Biochemist: The target is an archaeal pyridoxamine 5'-phosphate oxidase-related FMN-binding protein.

Target sequence: MSIDAIAESTAASMSEGQMRELLEAEGVGTLGLPTGDLPYLVPISFGFDGDATLYFVFLLFGAESRKETLVTEAGRGRFLVYRAESMYDWQSVSLTGRITAVEEGEWDELRSAMENAWHPNVFSSAHPTRGVRGYSFEIDEWTGLQQRDVGGN

Starting minibinder: GLSKEEAKAYLSFFPKPVSEILLEVLEESDEEGFSKETLMKIFEKAIEKAKENGDPKLERQLKKYAIVLANQ

Predicted structure:
């Protein structure tokens, strides 16, 4: 048994079911995008389809969208979702995935996944290219760690 | 800026009950275009309503999601 394994005795791996439950329950995570040197990190609201896809939206307030450029150039990213009630009650899920702009024909899927985050009927009248841009994050890898040892005091 | 319809779409993105109070405040607005500053004012008004209603959980949620907007 290594020192790393001993150091990890206070934290346990999450099952895929537990990770999906966290992704369904939480609505904010941290998106990480490569930039060639240091990563770009931003807190962002997301929806989850219950399976393997996250959805998020960017606001485009100017002529140039640095966020949109970074996403298009990278095509991939990382996503971190966590909750922390105490040092003995927390969960952390780290994701790697591919990021694709949501096209008009895919808006129904985005609305469905985001139902726990927003009202679906309002979005049907918005054009996706006008200032709100939707993206899918297809999960390739996920790793969950947790500690739920509140009963052991 | 965003149109009111685009603002509705964006604010609808947040989970209930955060989206519901934000959309209520948005519907009360006479603005036809929405900048990030104007959307932050929508959040400020929603936070004030949550405080007046004695709903500290909603107040904390609104503050958390306002950070998402601020980082857009």
């Amino acid at each position: 048994m290594s020192i790393d394994a001993i150091a990890e005795s206070t934290a346990a791996s999450m099952s895929e079911g537990q990770m999906r439950e966290l992704l369904e329950a939480e609505g904010v995570g941290t998106l990480g995008l490569p930039t060639g040197d240091l990563p770009y990190l931003v807190p962002i609201s997301f929806g989850f389809d219950g399976d393997a896809t996250l959805y998020f939206v960017f606001l485009l307030f100017g002529a140039e969208s640095r966020k949109e450029t970074l996403v298009t150039e990278a095509g991939r990213g990382r996503f971190l979702v966590y909750r922390a009630e105490s040092m003995y009650d927390w969960q952390s899920v780290s994701l790697t995935g591919r990021i694709t702009a949501v096209e008009e024909g895919e808006w129904d899927e985005l609305r469905s996944a985001m139902e726990n985050a927003w009202h679906p009927n309002v979005f049907s009248s918005a054009h996706p290219t006008r200032g709100v841009r939707g993206y899918s994050f297809e999960i390739d890898e996920w790793t969950g760690l947790q500690q739920r040892d509140v009963g052991g005091n | 800026g965003l149109s009111k319809e685009e603002a509705k779409a964006y604010l609808s993105f947040f989970p209930k009950p955060v989206s519901e109070i934000l959309l209520e405040v948005l519907e009360e607005s006479d603005e036809e275009g929405f900048s990030k500053e104007t959307l932050m004012k929508i959040f400020e008004k929603a936070i004030e309503k949550a405080k007046e209603n004695g709903d500290p959980k909603l107040e904390r949620q609104l503050k958390k999601y306002a950070i998402v907007l601020a980082n857009q």

Structural biologist: All structures and binding changes here are computed, not measured, and reflect how a model rates each variant's interface.

Biochemist: What does F13L do in the binder's first helix?

Structural biologist: Phe13 lies against the target's Ser45, Phe46, Phe56, Val57, Met114 and Trp118. Predicted binding improves, and this mutant becomes the working design. Leucine keeps Val57 and Met114 and trades the rest for Leu110 and Arg111. A smaller nonpolar side chain probably fits better against that target helix.

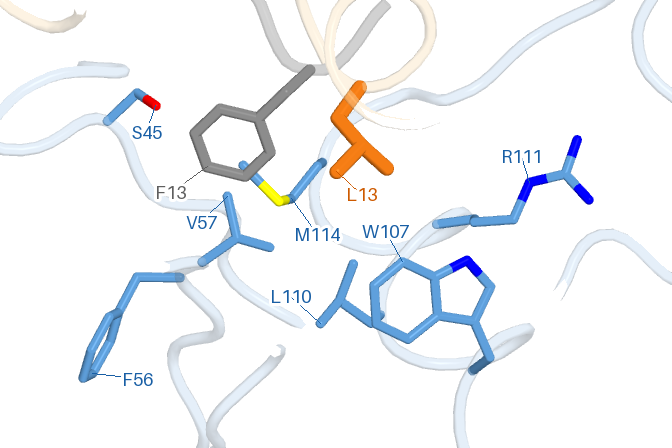
F13L near target Val57, Leu110, Arg111 and Met114, with the old side chain gray, the new one orange and target residues blue. Each close-up shows one of several predicted models, with close polar atoms joined by dashes; the text goes by what most predictions agree on, which may be fewer bonds.

Biochemist: What about K8T with K36L?

Structural biologist: Lys8, in the first helix, grazes target Val122, while Lys36, in the third, rests on target Phe61. The pair reduces predicted binding. Thr8 has no lasting contact and Leu36 still meets Phe61, but I can't tell which substitution is responsible.

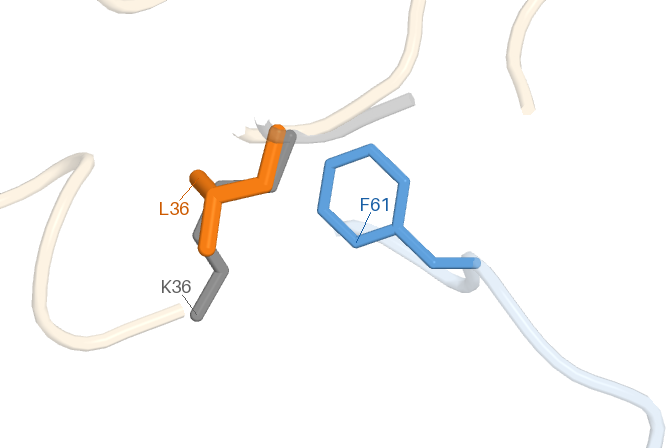
K36L beside target Phe61.

Biochemist: And K8M with K36E?

Structural biologist: These replace the same lysines, by target Val122 and Phe61, and predicted binding again falls. Met8 finds no steady partner, though Glu36 stays on Phe61. The binder's Leu2 loses target Leu59, and its Gln72 loses target Val57 and Phe58. Both mutants remove positive charge, which may matter against this acidic target, but we keep both lysines without knowing which counts.

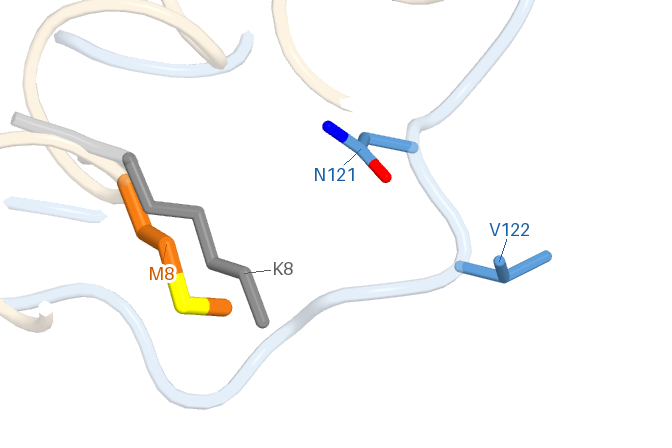
K8M near target Asn121 and Val122.

Biochemist: How does L2W fare?

Structural biologist: Leu2, in the opening loop, nestles against the target's Leu59, Phe61 and Gly131. Predicted binding drops sharply. The model cannot place this mutant reliably, so I can only suggest that tryptophan is too bulky for the space.

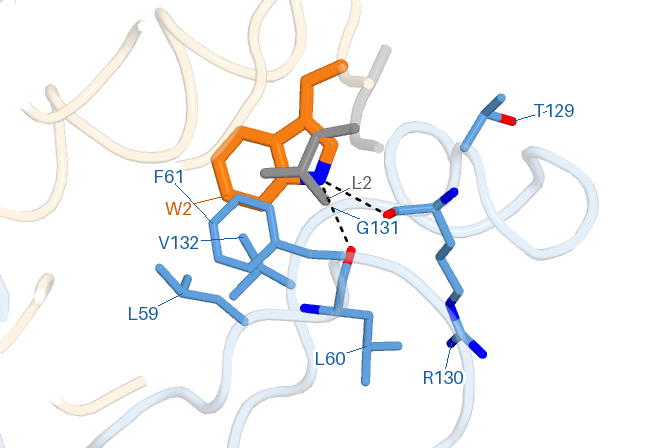
L2W among target Leu59, Phe61, Gly131 and their neighbors.

Biochemist: What happens with F14L and K16Q?

Structural biologist: Both sit in the loop after the first helix. Phe14 brushes target Ser45 and Glu115, and Lys16 brushes target Glu115, Ala117, Trp118 and His119. Together the substitutions improve predicted binding, so both join the working design. Leu14 adds a faint contact with Met114, Gln16 grazes only His119, and the binder's Leu69 now reaches target Phe61. The binder may seat better overall, but neither substitution can take sole credit.

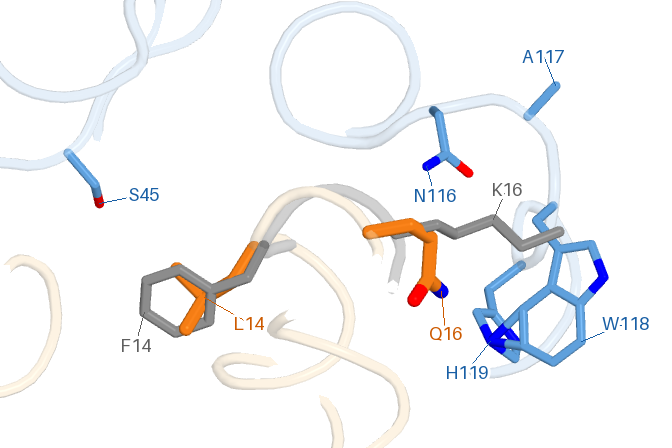
F14L and K16Q near target Ser45, Ala117, Trp118 and His119.

Biochemist: What does F34D do?

Structural biologist: Phe34, in the loop before the third helix, only skims target Phe61. Predicted binding is reduced. Asp34 has no steady contact, the binder's Leu69 leaves Phe61, and its Gln72 loses target Val57 and Phe58, although its Lys64 gains a salt bridge to target Glu26. Phe34 may help support the binder's contacting surface.

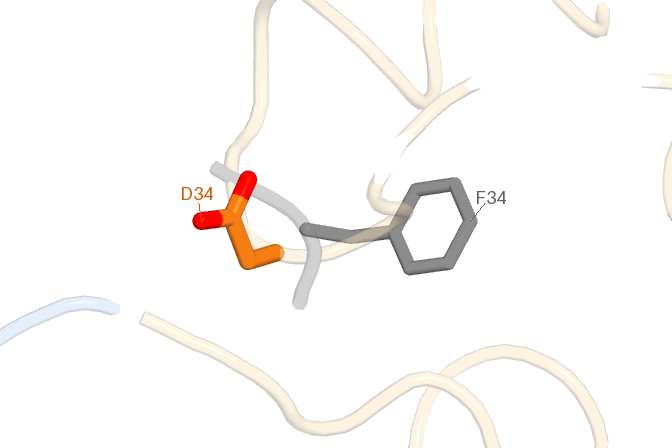
F34D, with no target residue close enough to be drawn.

Biochemist: How about L13M?

Structural biologist: Leu13 now rests on the target's Leu110, Arg111 and Met114. Methionine leaves predicted binding essentially unchanged, so leucine stays. Met13 touches Trp107 in place of Arg111, suggesting that a flexible nonpolar chain of similar size serves about as well.

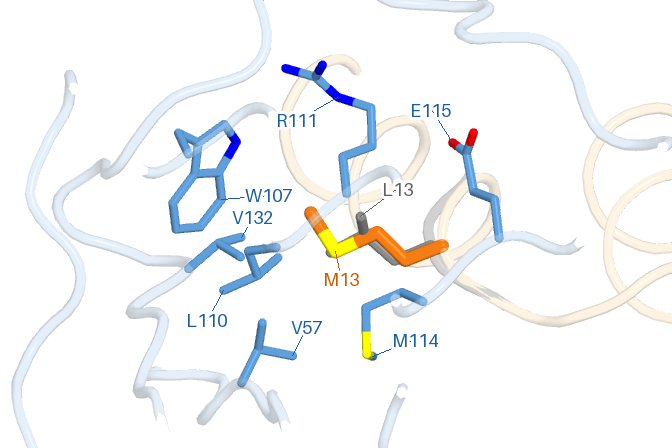
L13M near target Trp107, Leu110, Arg111 and Met114.

Biochemist: And L14R?

Structural biologist: Leu14 lightly touches target Ser45, Met114 and Glu115. Predicted binding declines. Arginine only grazes Met114 and Glu115, forming no salt bridge. The binder's Lys64 pairs with target Glu26, but its Leu2 loses target Leu59 and Phe61, and its Leu69 loses Phe61 too. A long charged chain here may shift how the binder sits.

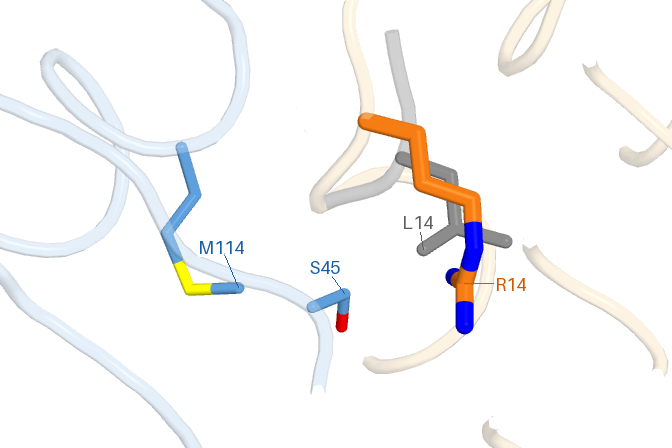
L14R near target Ser45 and Met114.

Biochemist: What comes of F34G with L39M?

Structural biologist: Phe34 and Leu39, the latter in the third helix, both lie at the fringe of target Phe61. This mutant has reduced predicted binding. Gly34 remains marginal, Met39 meets Phe61 more fully, and the binder's Leu23 and Lys64 gain target Phe123 and Glu26, respectively. Those contacts don't explain the decline. Losing Phe34's support would fit with F34D, but L39M could contribute.

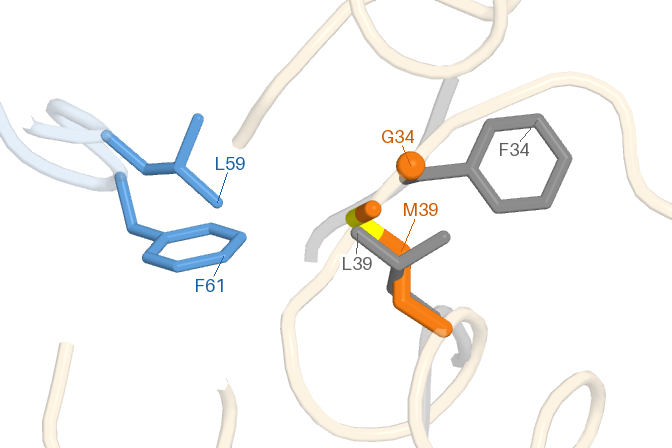
F34G and L39M near target Leu59 and Phe61.

Biochemist: What does L13F do in the current working design?

Structural biologist: It restores the original ring where leucine meets target Leu110, Arg111 and Met114. Predicted binding goes down. Phe13 keeps Leu110 and Met114, loses Arg111, and reaches Val57 and Phe123. As with the first mutant, the site seems to prefer an aliphatic chain to a rigid ring.

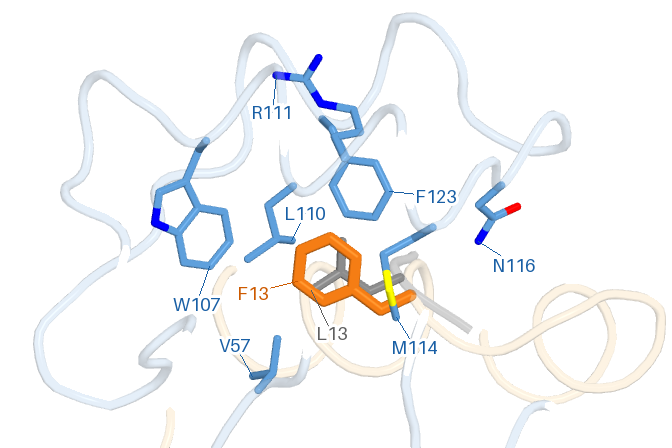
L13F among target Val57, Leu110, Arg111, Met114 and Phe123.

Biochemist: How does Y65I behave?

Structural biologist: Tyr65, in the fourth helix, covers the target's Gly27, Val28 and Ser45. The substitution lowers predicted binding. Isoleucine only brushes Val28 and Ser45, probably lacking the ring's reach and breadth. The salt bridge from binder Lys64 to target Glu26 reappears without making up the loss.

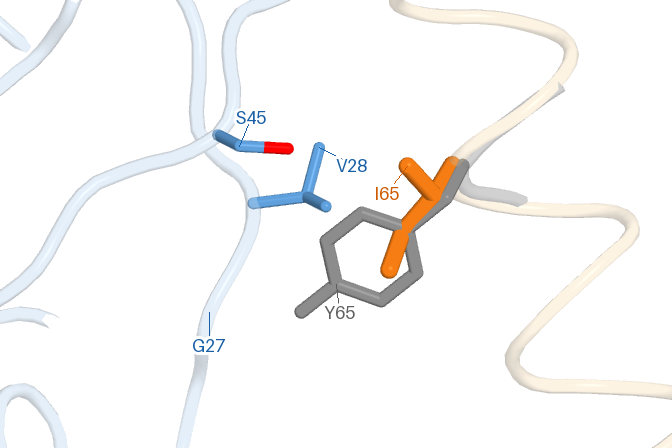
Y65I beside target Gly27, Val28 and Ser45.

Biochemist: And Q16N with E20K?

Structural biologist: Gln16 grazes target His119, while Glu20, in the second helix, has no regular partner. Predicted binding holds about level, and neither is adopted. Asn16 brushes target Glu115 and His119, and Lys20 stays free. The binder's Lys8 gains target Phe123 and its Lys64 gains target Glu26, to no evident benefit. This edge seems to tolerate some polar variation.

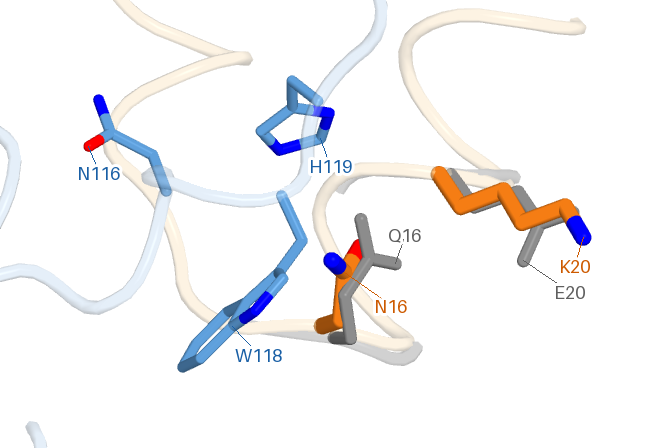
Q16N and E20K near target Asn116, Trp118 and His119.

Biochemist: What about A9L?

Structural biologist: Ala9, in the first helix, makes no consistent contact with the target. Predicted binding is improved, and Leu9 enters the working design. It reaches the target's Trp107 and Val132, probably filling a gap and extending the nonpolar surface one helical turn from the binder's Leu13.

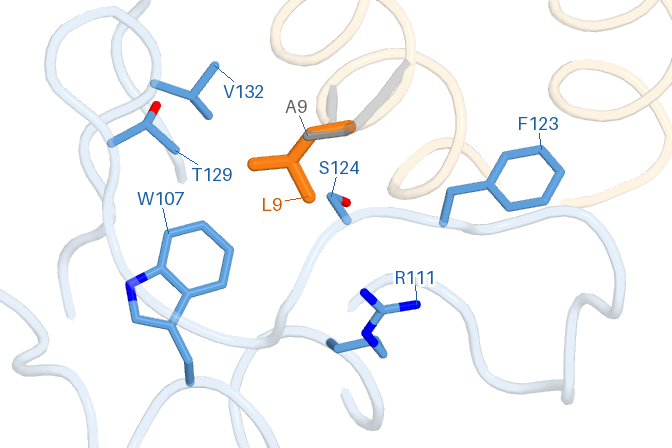
A9L near target Trp107, Arg111, Phe123 and Val132.

Biochemist: What does L69Q do?

Structural biologist: Leu69, in the fourth helix, lies against target Phe61. Glutamine reduces predicted binding. It merely skims target Leu59 and Phe61, and the binder's Gln72 loses target Phe58. A polar amide is probably a poor partner for this greasy patch.

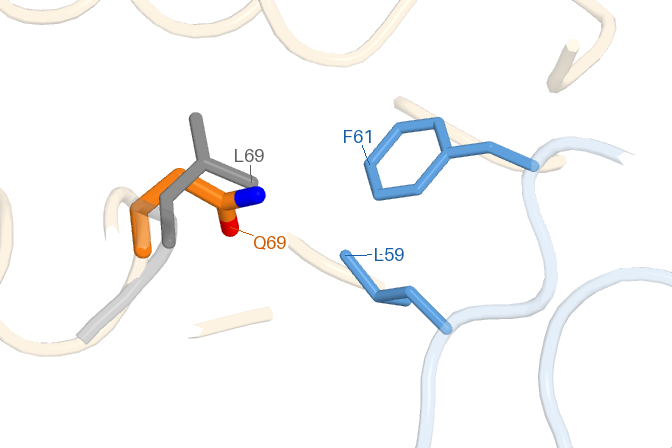
L69Q beside target Leu59 and Phe61.

Biochemist: And K64T, in the same helix?

Structural biologist: Lys64 leans on target Val28. There is no real change in predicted binding, so lysine remains. Thr64 hardly reaches Val28, while the binder's Ser12 picks up target Phe123. The lysine appears dispensable, consistent with its occasional salt bridge never accompanying an improvement.

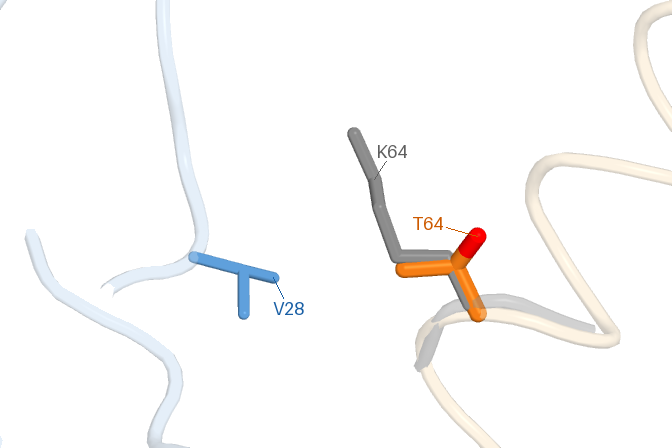
K64T beside target Val28.

Biochemist: How do G1S and S3T turn out?

Structural biologist: In the opening loop, Gly1 forms a backbone-to-backbone hydrogen bond with target Phe61, and Ser3 has no steady contact. Predicted binding is about the same, and the working design stands. Ser1 keeps the bond, which needs no particular side chain, and Thr3 remains unengaged.

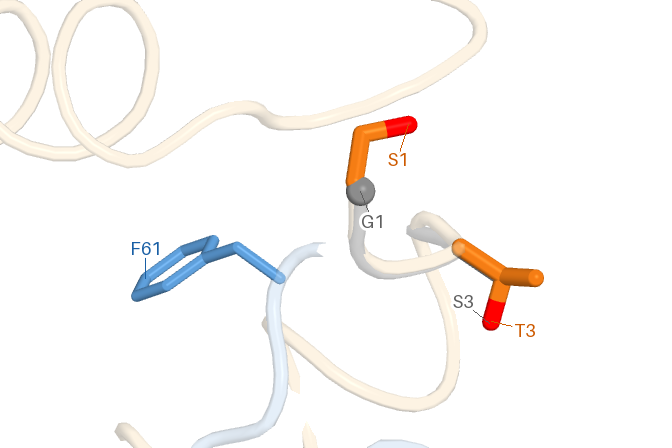
G1S and S3T near target Phe61.

Biochemist: What about L13R with E20M?

Structural biologist: Leu13 sits against target Leu110, Arg111 and Met114, whereas Glu20 has no steady partner. Predicted binding is greatly reduced, and no dependable binding arrangement emerges. I suspect the arginine, which would put a positive charge in a largely nonpolar site beside Arg111, though E20M isn't tested alone.

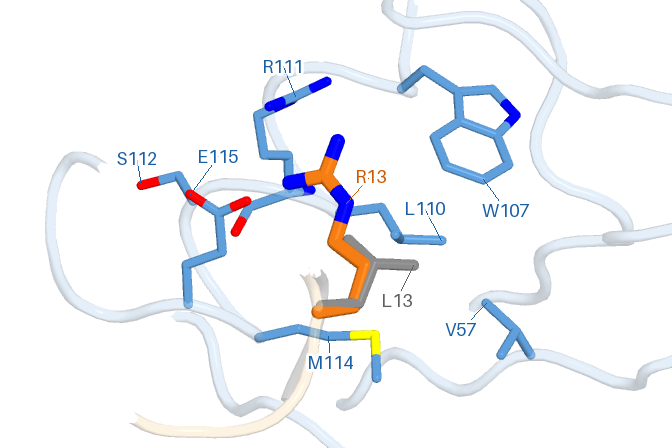
L13R laid onto the earlier design's pose, near target Leu110, Arg111 and Met114.

Biochemist: And E6Y with F34I?

Structural biologist: Glu6, in the first helix, hydrogen-bonds to target Thr129 and the backbone of Gly131, and also touches Val132. Phe34 skims target Phe61. Predicted binding falls steeply. Tyr6 lies against Gly131 and Val132 without those hydrogen bonds, Ile34 stays marginal, and the binder's Gln72 loses target Val57 and Phe58. Losing glutamate's bonds is a plausible cause, but every mutant replacing Phe34 does worse, so the blame may be shared.

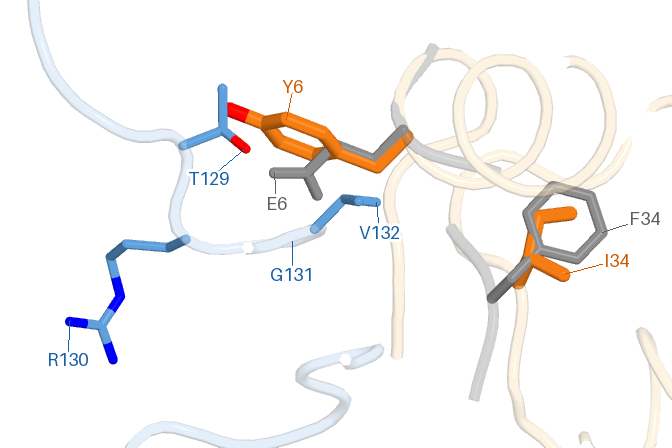
E6Y and F34I, with target Thr129, Arg130, Gly131 and Val132.

Biochemist: Which design comes out best overall?

Structural biologist: The one carrying A9L, F13L, F14L and K16Q. Its predicted binding is far better than the starting design's, and its interface is modelled with confidence.

Final sequence: GLSKEEAKLYLSLLPQPVSEILLEVLEESDEEGFSKETLMKIFEKAIEKAKENGDPKLERQLKKYAIVLANQ

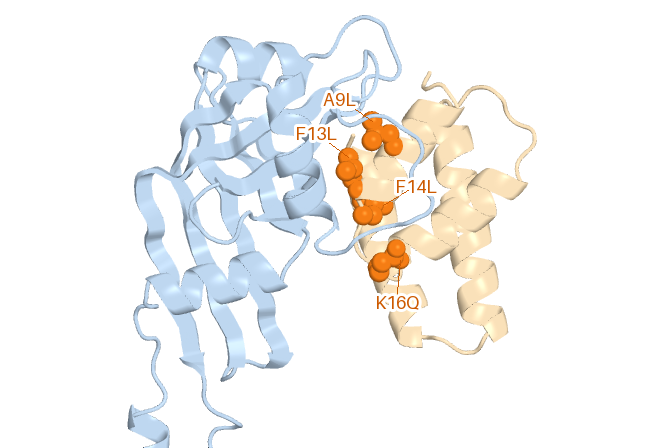
The final complex, with the target pale blue, the binder pale orange and side chains that differ from the start as orange spheres.

Biochemist: So what does this target want from a binder?

Structural biologist: The predictions favor medium-sized aliphatic side chains on the binder's first helix: Leu9 against target Trp107 and Val132, and leucine or methionine at position 13 against target Leu110 and Met114. They also favor binder Leu2 and Leu69 around target Phe61, and the ring of binder Tyr65 over target Val28 and Ser45. Binder Tyr10 and Val68 add nonpolar contacts, though neither is varied.

Polar groups complete the modelled interface. The binder's Glu6 hydrogen-bonds to target Thr129 and Gly131, its Gln16 and Ser19 to target His119, and its Gln72 to the backbone of target Val57 and Leu59. Leu14 and Gln16 are favored as a pair, and Phe34, Lys8 and Lys36 seem worth keeping, though the evidence comes mostly from combined substitutions.

The predictions argue against tryptophan at binder position 2, phenylalanine at 13, arginine at 14 and probably 13, isoleucine at 65 and glutamine at 69. They favor filling the nonpolar sites with side chains of fitting size over adding bulk or peripheral salt bridges.